# Edits to a minibinder for an Actinomadura MaoC-like protein

The surface this binder covers combines an exposed strand edge, a neighbouring patch of helices rich in phenylalanine, and a few charged side chains. It belongs to a MaoC-like domain-containing protein from Actinomadura. Every structure and verdict here is computed rather than measured, so all statements about binding are predictions.

Target sequence: MPYTPADVLAAAPGTTLFTSDWIRVGPDDEAAFCAATFLREEYLGRRPSPVGAAGERAVSGFLLLSMLAVFHKRELRMTSGHALNYGLDRVRFFRSVPTGARVRLRAELAAAEQKTPDRIRLTTHNTLEVDDAESDAPSPAMTADWLLLLVLAP

Starting binder, 64 residues: MRFEFDAPSNDDADLYSLKLLALLEAAGLVGQADPDRFLRLNLDPYKDKDGNDRVRVTIEIERA

Computed backbone of the complex, before any changes:
Amino acid sequence: MPYTPADVLAAAPGTTLFTSDWIRVGPDDEAAFCAATFLREEYLGRRPSPVGAAGERAVSGFLLLSMLAVFHKRELRMTSGHALNYGLDRVRFFRSVPTGARVRLRAELAAAEQKTPDRIRLTTHNTLEVDDAESDAPSPAMTADWLLLLVLAP
Amino acid sequence: MRFEFDAPSNDDADLYSLKLLALLEAAGLVGQADPDRFLRLNLDPYKDKDGNDRVRVTIEIERA
Repeated sequence: MPYTPADVLAAAPGTTLFTSDWIRVGPDDEAAFCAATFLREEYLGRRPSPVGAAGERAVSGFLLLSMLAVFHKRELRMTSGHALNYGLDRVRFFRSVPTGARVRLRAELAAAEQKTPDRIRLTTHNTLEVDDAESDAPSPAMTADWLLLLVLAP
Repeated sequence: MRFEFDAPSNDDADLYSLKLLALLEAAGLVGQADPDRFLRLNLDPYKDKDGNDRVRVTIEIERA
């Protein structure tokens, strides 16, 4: 179920806001990211994808980071208004993610503050998990604190 | 390590920071599996001397 800015203000810090559905990140997704960010081998002159599982290309860490937006957009619903990216803190990467893997996001409330009647500063603690086909438990690949400004419109 | 630049909007700040971070990853400076290294990105809106909206972007890469 989606949640609203009012729900975020009512929740206690540490509350799990959501655990998303899985998204598969395929080789075409990684290739598109590299094209859009000018990371083609010819521009950098030599490297394969960042080191990952043997024989497989890894998903760029910053493709994974950019996916915070889609995961949060699916769960945070605003009848009107929009969210602005105010930054990231404590971004850490724990493992490579091979192309073709599924990832999901678990988000916890870190802080919410009503700045004005129409503006809420939201901070979330985010853990990106990788589906490990040989384990019952997903493993974390990345964590990040994400700072958003929710701008409520009339 | 610290990088600082300006962008003319939040959307440009998002795009420029993503491109810079991707380049830094290609150079081996960030984005690899190294939990002792962490990244901070700060987007700070302000008005320039002519009253135009701008965003100051700061990227920091640190070791714990």

The binder lays its first helix across the target's Phe33, Thr37 and Phe62, while its second strand pairs with the target's backbone between Tyr86 and Val91. Each step is compared with the reference, meaning the best design so far. Substitutions always refer to the binder.

## Asp14 to Gln

Q: What happens when Asp14, in the first helix, becomes Gln?

A: The variant is superior by the score and becomes the reference. Both side chains hydrogen-bond to the target's Asn85 and pack against it. The contacts alone don't explain the gain, though a longer, neutral amide may suit this spot better than a charge.

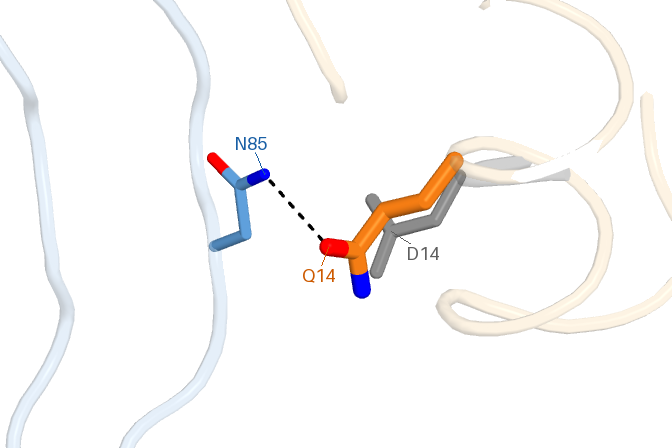
Asp14 to Gln beside the target's Asn85, with the old side chain gray, the new one orange and target residues blue. Here and below, any dashes link polar atoms that lie close in one sampled model; some don't hold up in repeat predictions, and the text doesn't count them.

## Lys19 to Arg, Glu25 to Ser

Q: How does the helix fare with Lys19 to Arg and Glu25 to Ser?

A: By the score, this pair is inferior. Arg19 keeps the lysine's packing on the target's Thr37 and Phe38 and adds a hydrogen bond to its Ala36 backbone. Ser25 still touches the target's Phe62 but loses the glutamate's hydrogen bonds to Ser60 and the Gly61 backbone. That shorter reach is a plausible cause.

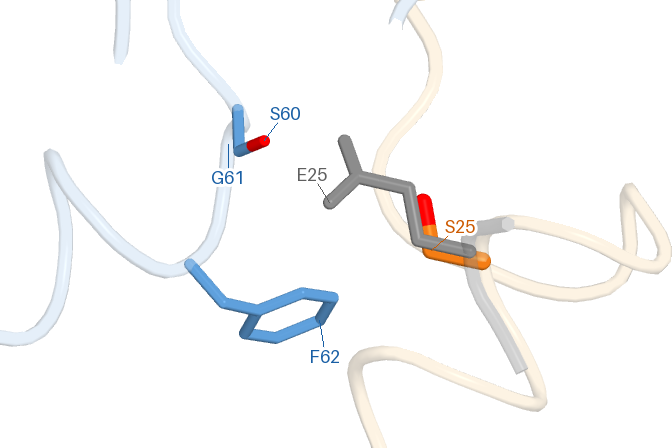
Glu25 to Ser with the target's Ser60, Gly61 and Phe62.

## Ala22 to Ile, Leu43 to Glu

Q: What comes of Ala22 to Ile in the helix, with Leu43 to Glu in the strand?

A: The result is far inferior, and the binder cannot be placed with confidence. In the reference, Ala22 nestles against the target's Phe33, Thr37 and Leu39, while Leu43 packs on its Asn85 and Tyr86. Branching at one site or charge at the other could be responsible.

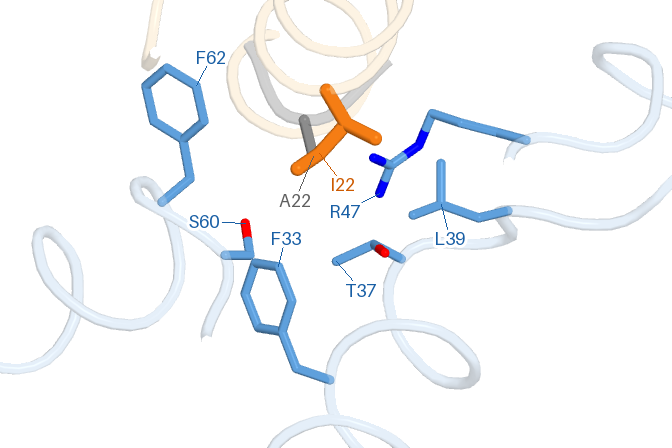
Ala22 to Ile among target residues including Phe33, Thr37 and Leu39.

## Gly31 to Ile

Q: Does it matter if the loop residue Gly31 becomes Ile?

A: It does: the design is inferior by the score, and its position on the target is uncertain. Gly31 only grazes the target's Phe93, so lost contacts explain little. The loop may need a backbone shape that glycine adopts more easily.

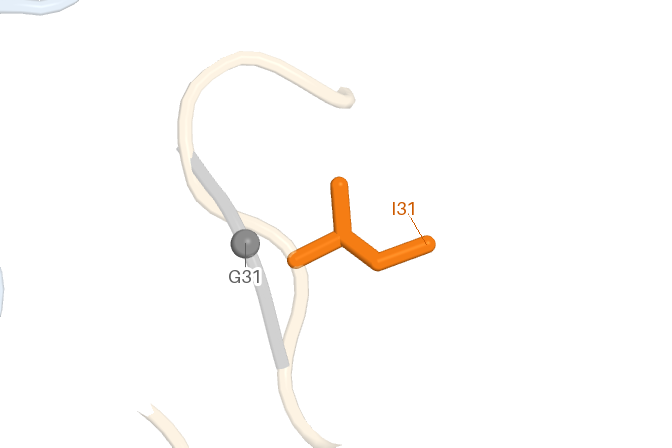
Gly31 to Ile, with no target residue near enough to draw.

## Asn42 to Asp, Leu43 to Lys

Q: What about two neighbouring strand substitutions, Asn42 to Asp and Leu43 to Lys?

A: They score as far inferior, with no reliable complex predicted. Asn42 hardly meets the target's Tyr86, whereas Leu43 packs against it and shares backbone hydrogen bonding with it. That makes the leucine the likelier loss, although both residues change.

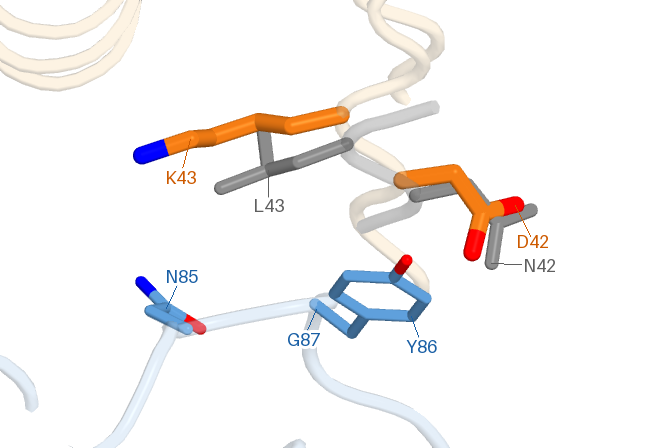
Asn42 to Asp and Leu43 to Lys near the target's Asn85, Tyr86 and Gly87.

## Lys19 to Trp, Leu39 to Ser

Q: Where do Lys19 to Trp and Leu39 to Ser leave the design?

A: Far inferior to the reference, and without a dependable placement. The binder's Leu39 normally packs on the target's Phe62 and Val91, linking the helical patch to the strand edge. Serine is probably too small and polar for that job, but the bulky Trp19 may also contribute.

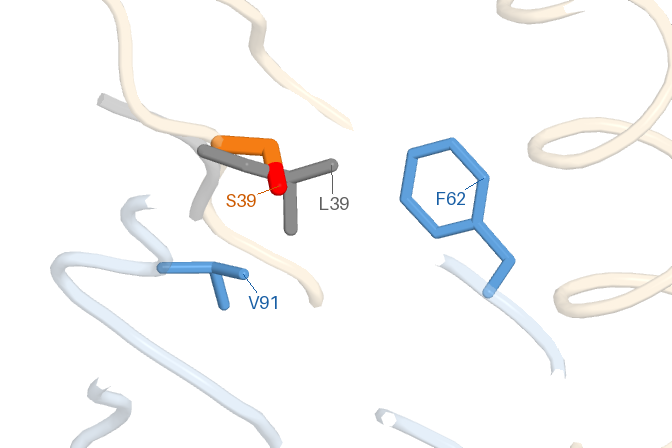
Leu39 to Ser beside the target's Phe62 and Val91.

## Asp34 to Tyr, Leu43 to Trp

Q: How do two aromatic substitutions, Asp34 to Tyr and Leu43 to Trp, compare?

A: The score rates them far inferior, and the binding arrangement becomes unclear. Asp34, in the loop, meets the target's Phe93 through a backbone hydrogen bond. Tyrosine could disturb that loop, or tryptophan could crowd the space leucine fills beside the target's Tyr86.

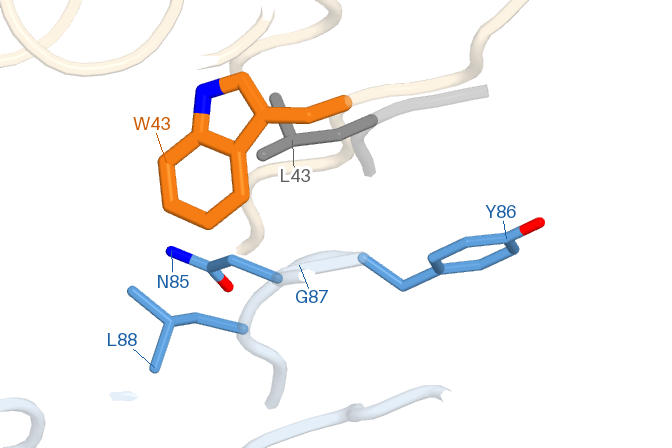
Leu43 to Trp along the target's Asn85, Tyr86, Gly87 and Leu88.

## Lys19 to His, Leu41 to Arg

Q: What follows from Lys19 to His together with Leu41 to Arg?

A: A far inferior design, for which no convincing complex emerges. The original Leu41 pairs with the backbone of the target's Leu88 and packs on its side chain. Arginine brings charge to that nonpolar contact, while histidine may not reproduce Lys19's packing on the target's Thr37 and Phe38.

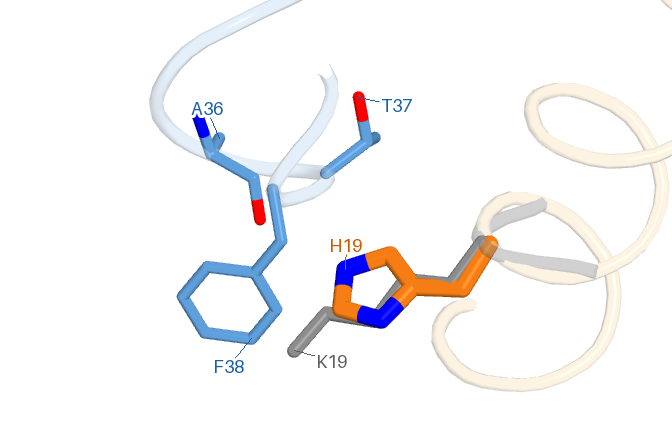
Lys19 to His, overlaid on the earlier design's pose, near the target's Ala36, Thr37 and Phe38.

## Gln32 to Glu, Arg40 to Ser

Q: How does the binder respond to Gln32 to Glu in the loop and Arg40 to Ser in the strand?

A: It is far inferior by the score, with its placement in doubt. Gln32 hydrogen-bonds to the target's Val59 backbone in the reference, and Arg40 forms a salt bridge with its Asp89. Glutamate lacks the amide donor and serine lacks the charge, so either loss could matter.

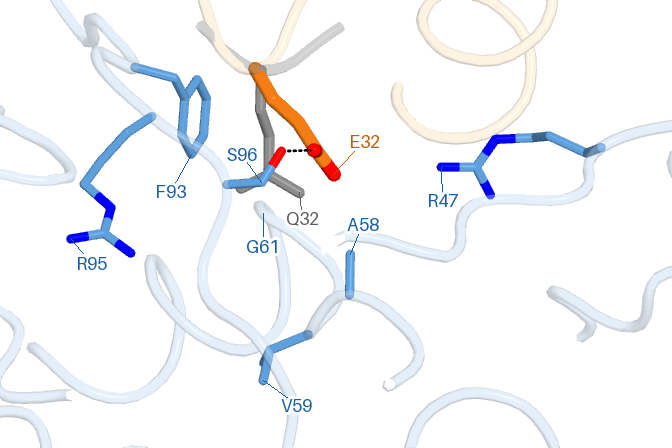
Gln32 to Glu among target residues including Val59, Gly61 and Ser96.

## Ala27 to Glu, Leu43 to Thr

Q: What is the effect of Ala27 to Glu with Leu43 to Thr?

A: This variant comes out far inferior and has no trustworthy bound structure. Ala27, in the helix, makes no lasting target contact. Suspicion therefore falls on Thr43, which suits a strand but offers less nonpolar surface to the target's Asn85 and Tyr86.

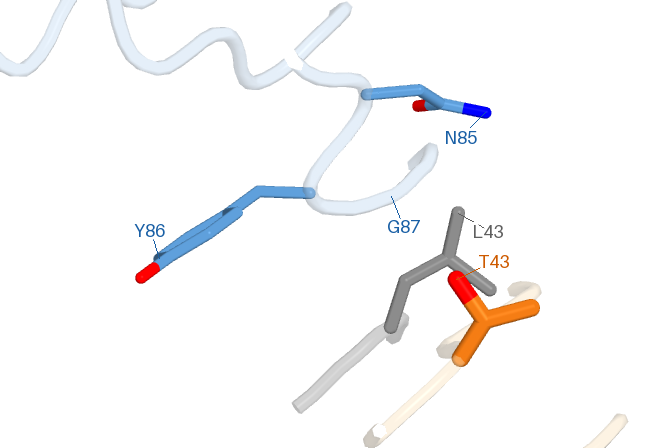
Leu43 to Thr near the target's Asn85, Tyr86 and Gly87.

## Ala22 to Arg, Leu41 to Val

Q: How do Ala22 to Arg and Leu41 to Val perform together?

A: They are superior by the score, and both enter the reference. Arg22 retains the packing on the target's Phe33, Thr37 and Leu39 and adds a hydrogen bond to that threonine. Val41 keeps the backbone pairing with the target's Leu88 but gives up the side-chain packing, and the binder's Leu18 loses touch with the target's Phe62.

Arginine's flexible stem and polar tip may suit this mixed surface, and valine generally favors strands. Neither substitution can take the credit alone.

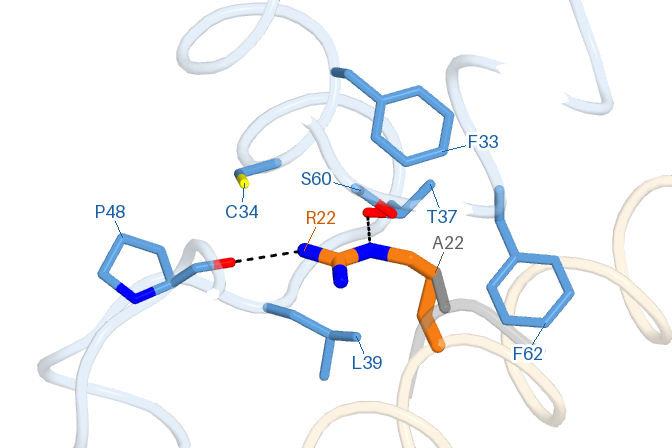
Arg replacing Ala22 among target residues including Phe33, Thr37, Leu39 and Ser60.

## Leu21 to Arg, Ala33 to Phe

Q: What do Leu21 to Arg in the helix and Ala33 to Phe in the loop produce?

A: The outcome is far inferior, with the docking left unresolved. Leu21 rests on the target's Phe62 in the reference, and Ala33 on its Arg95. Putting charge at the first contact or a large ring at the second may upset the fit.

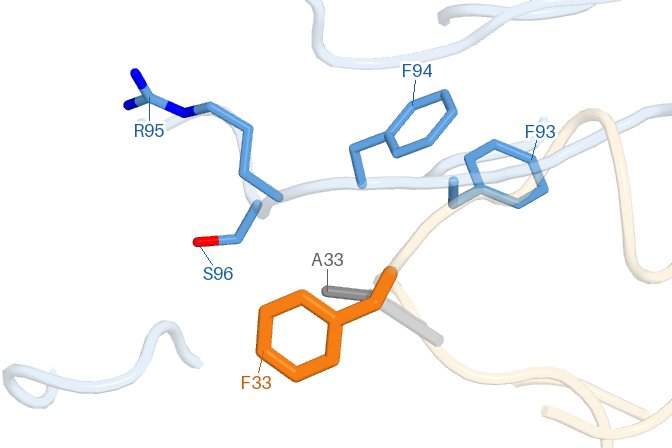
Ala33 to Phe, overlaid on the earlier design's pose, beside the target's Phe93, Phe94, Arg95 and Ser96.

## Arg37 to Thr, Phe38 to Glu

Q: What happens in the strand with Arg37 to Thr and Phe38 to Glu?

A: The score finds the pair superior, making it the new reference. Binder position 37 only brushes the target, before and after. Glu38 keeps the phenylalanine's packing on the target's Arg90 and Arg92 and gains a salt bridge to Arg92, despite lying near the like-charged Asp89. Both substitutions make the binder less positive beside these arginines, which may help.

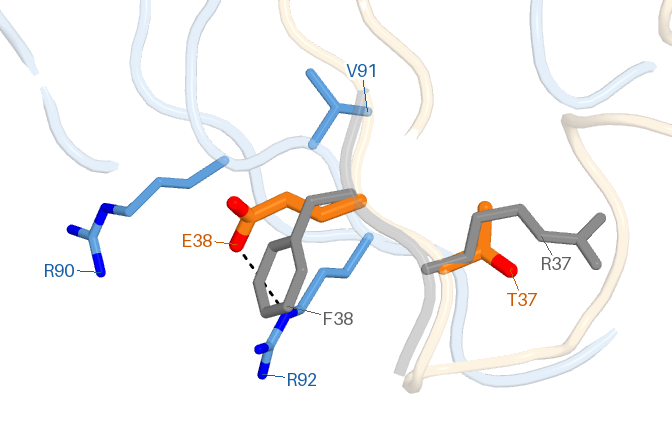
Arg37 to Thr and Phe38 to Glu opposite the target's Arg90, Val91 and Arg92.

## Leu21 to Arg, Leu43 to Tyr

Q: How does Leu21 to Arg do when its partner is Leu43 to Tyr?

A: It proves far inferior, and the modelled complex is unreliable. The step replaces two packing leucines, one on the target's Phe62 and one on its Asn85 and Tyr86. Both positions have featured in earlier setbacks, so the blame cannot be divided.

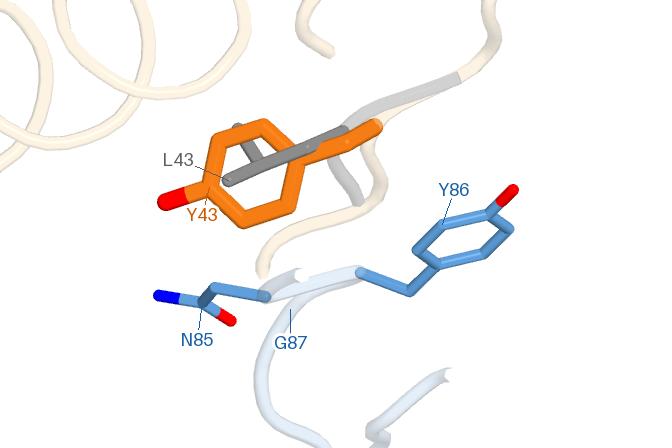
Leu43 to Tyr, overlaid on the earlier design's pose, near the target's Asn85, Tyr86 and Gly87.

## Gln32 to Phe, Ala64 to Val

Q: What results from Gln32 to Phe and, at the chain's end, Ala64 to Val?

A: The score is about level, so the reference stays. Gln32 scarcely contacts the target in this reference, whereas Phe32 packs against its Gly61, Leu64, Phe93, Arg95, Ser96 and Ala141. Val64 reaches the target's Arg92, which also gains hydrogen bonds from the binder's backbone.

Losses may offset these gains. The binder's Arg22 and Asp34 give up hydrogen bonds to the target's Ser60 and Phe93 respectively, and Ala33 leaves the target's Arg95.

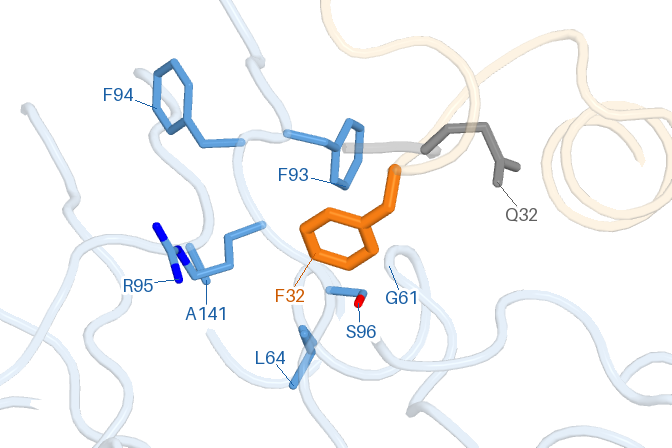
Gln32 to Phe among target residues including Gly61, Leu64, Phe93 and Arg95.

## Thr37 to Tyr, Glu38 to Trp

Q: How does the binder's strand take Thr37 to Tyr and Glu38 to Trp?

A: The design is far inferior by the score. Tyr37 remains peripheral, and Trp38 packs on the target's Arg90 and Arg92 but cannot form the salt bridge. Elsewhere some contacts appear, while the binder's Pro45 loses the target's Tyr86. The missing charge pair probably contributes, but cannot be shown to explain the whole drop.

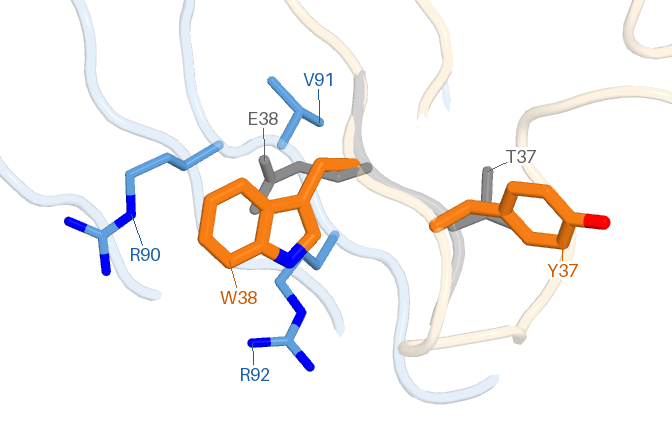
Thr37 to Tyr and Glu38 to Trp opposite the target's Arg90, Val91 and Arg92.

## Glu38 to Arg

Q: What does reversing the charge, Glu38 to Arg, do on its own?

A: It makes the design inferior by the score. Arg38 still packs on the target's Arg92, but like charges replace the salt bridge and the contact with Arg90 disappears. This single substitution supports a preference for negative over positive charge here.

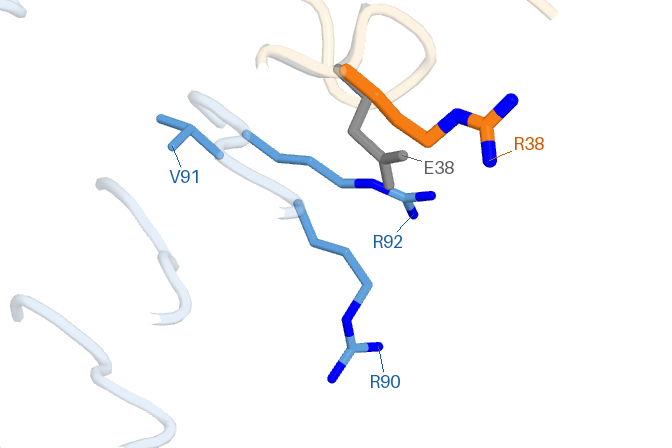
Glu38 to Arg facing the target's Arg90, Val91 and Arg92.

## The final design

The best design overall carries Asp14 to Gln, Ala22 to Arg, Arg37 to Thr, Phe38 to Glu and Leu41 to Val. It is far superior to the start by the score, and its interface is predicted with confidence.

Final binder: MRFEFDAPSNDDAQLYSLKLLRLLEAAGLVGQADPDTELRVNLDPYKDKDGNDRVRVTIEIERA

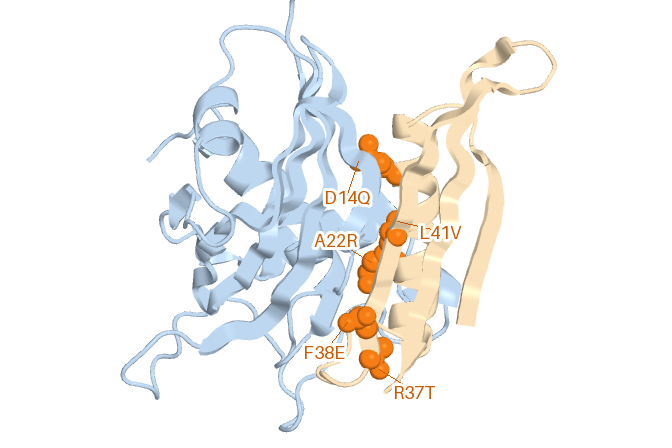
The final complex, with the target pale blue, the binder pale orange and side chains that differ from the start as orange spheres.

## What this target wants

The predictions favor a binder strand paired with the target's exposed edge, with leucines at binder positions 39 and 43 and a modest nonpolar residue at 41. Its charges should complement the target's: binder Glu38 opposite Arg92, and binder Arg40 opposite Asp89.

In the binder's helix, they favor Gln14 against the target's Asn85, Leu21 on its Phe62, Arg22 across its Phe33 and Thr37, and Glu25 reaching its Ser60 and Gly61.

They argue against replacing the binder's Gly31 with isoleucine or putting arginine at position 38. Every variant that replaces Leu21, Leu39 or Leu43 is also far inferior, though always alongside a second substitution. Extra bulk brings no automatic reward, so the safer course is to preserve these leucines and match the target's polar groups around them.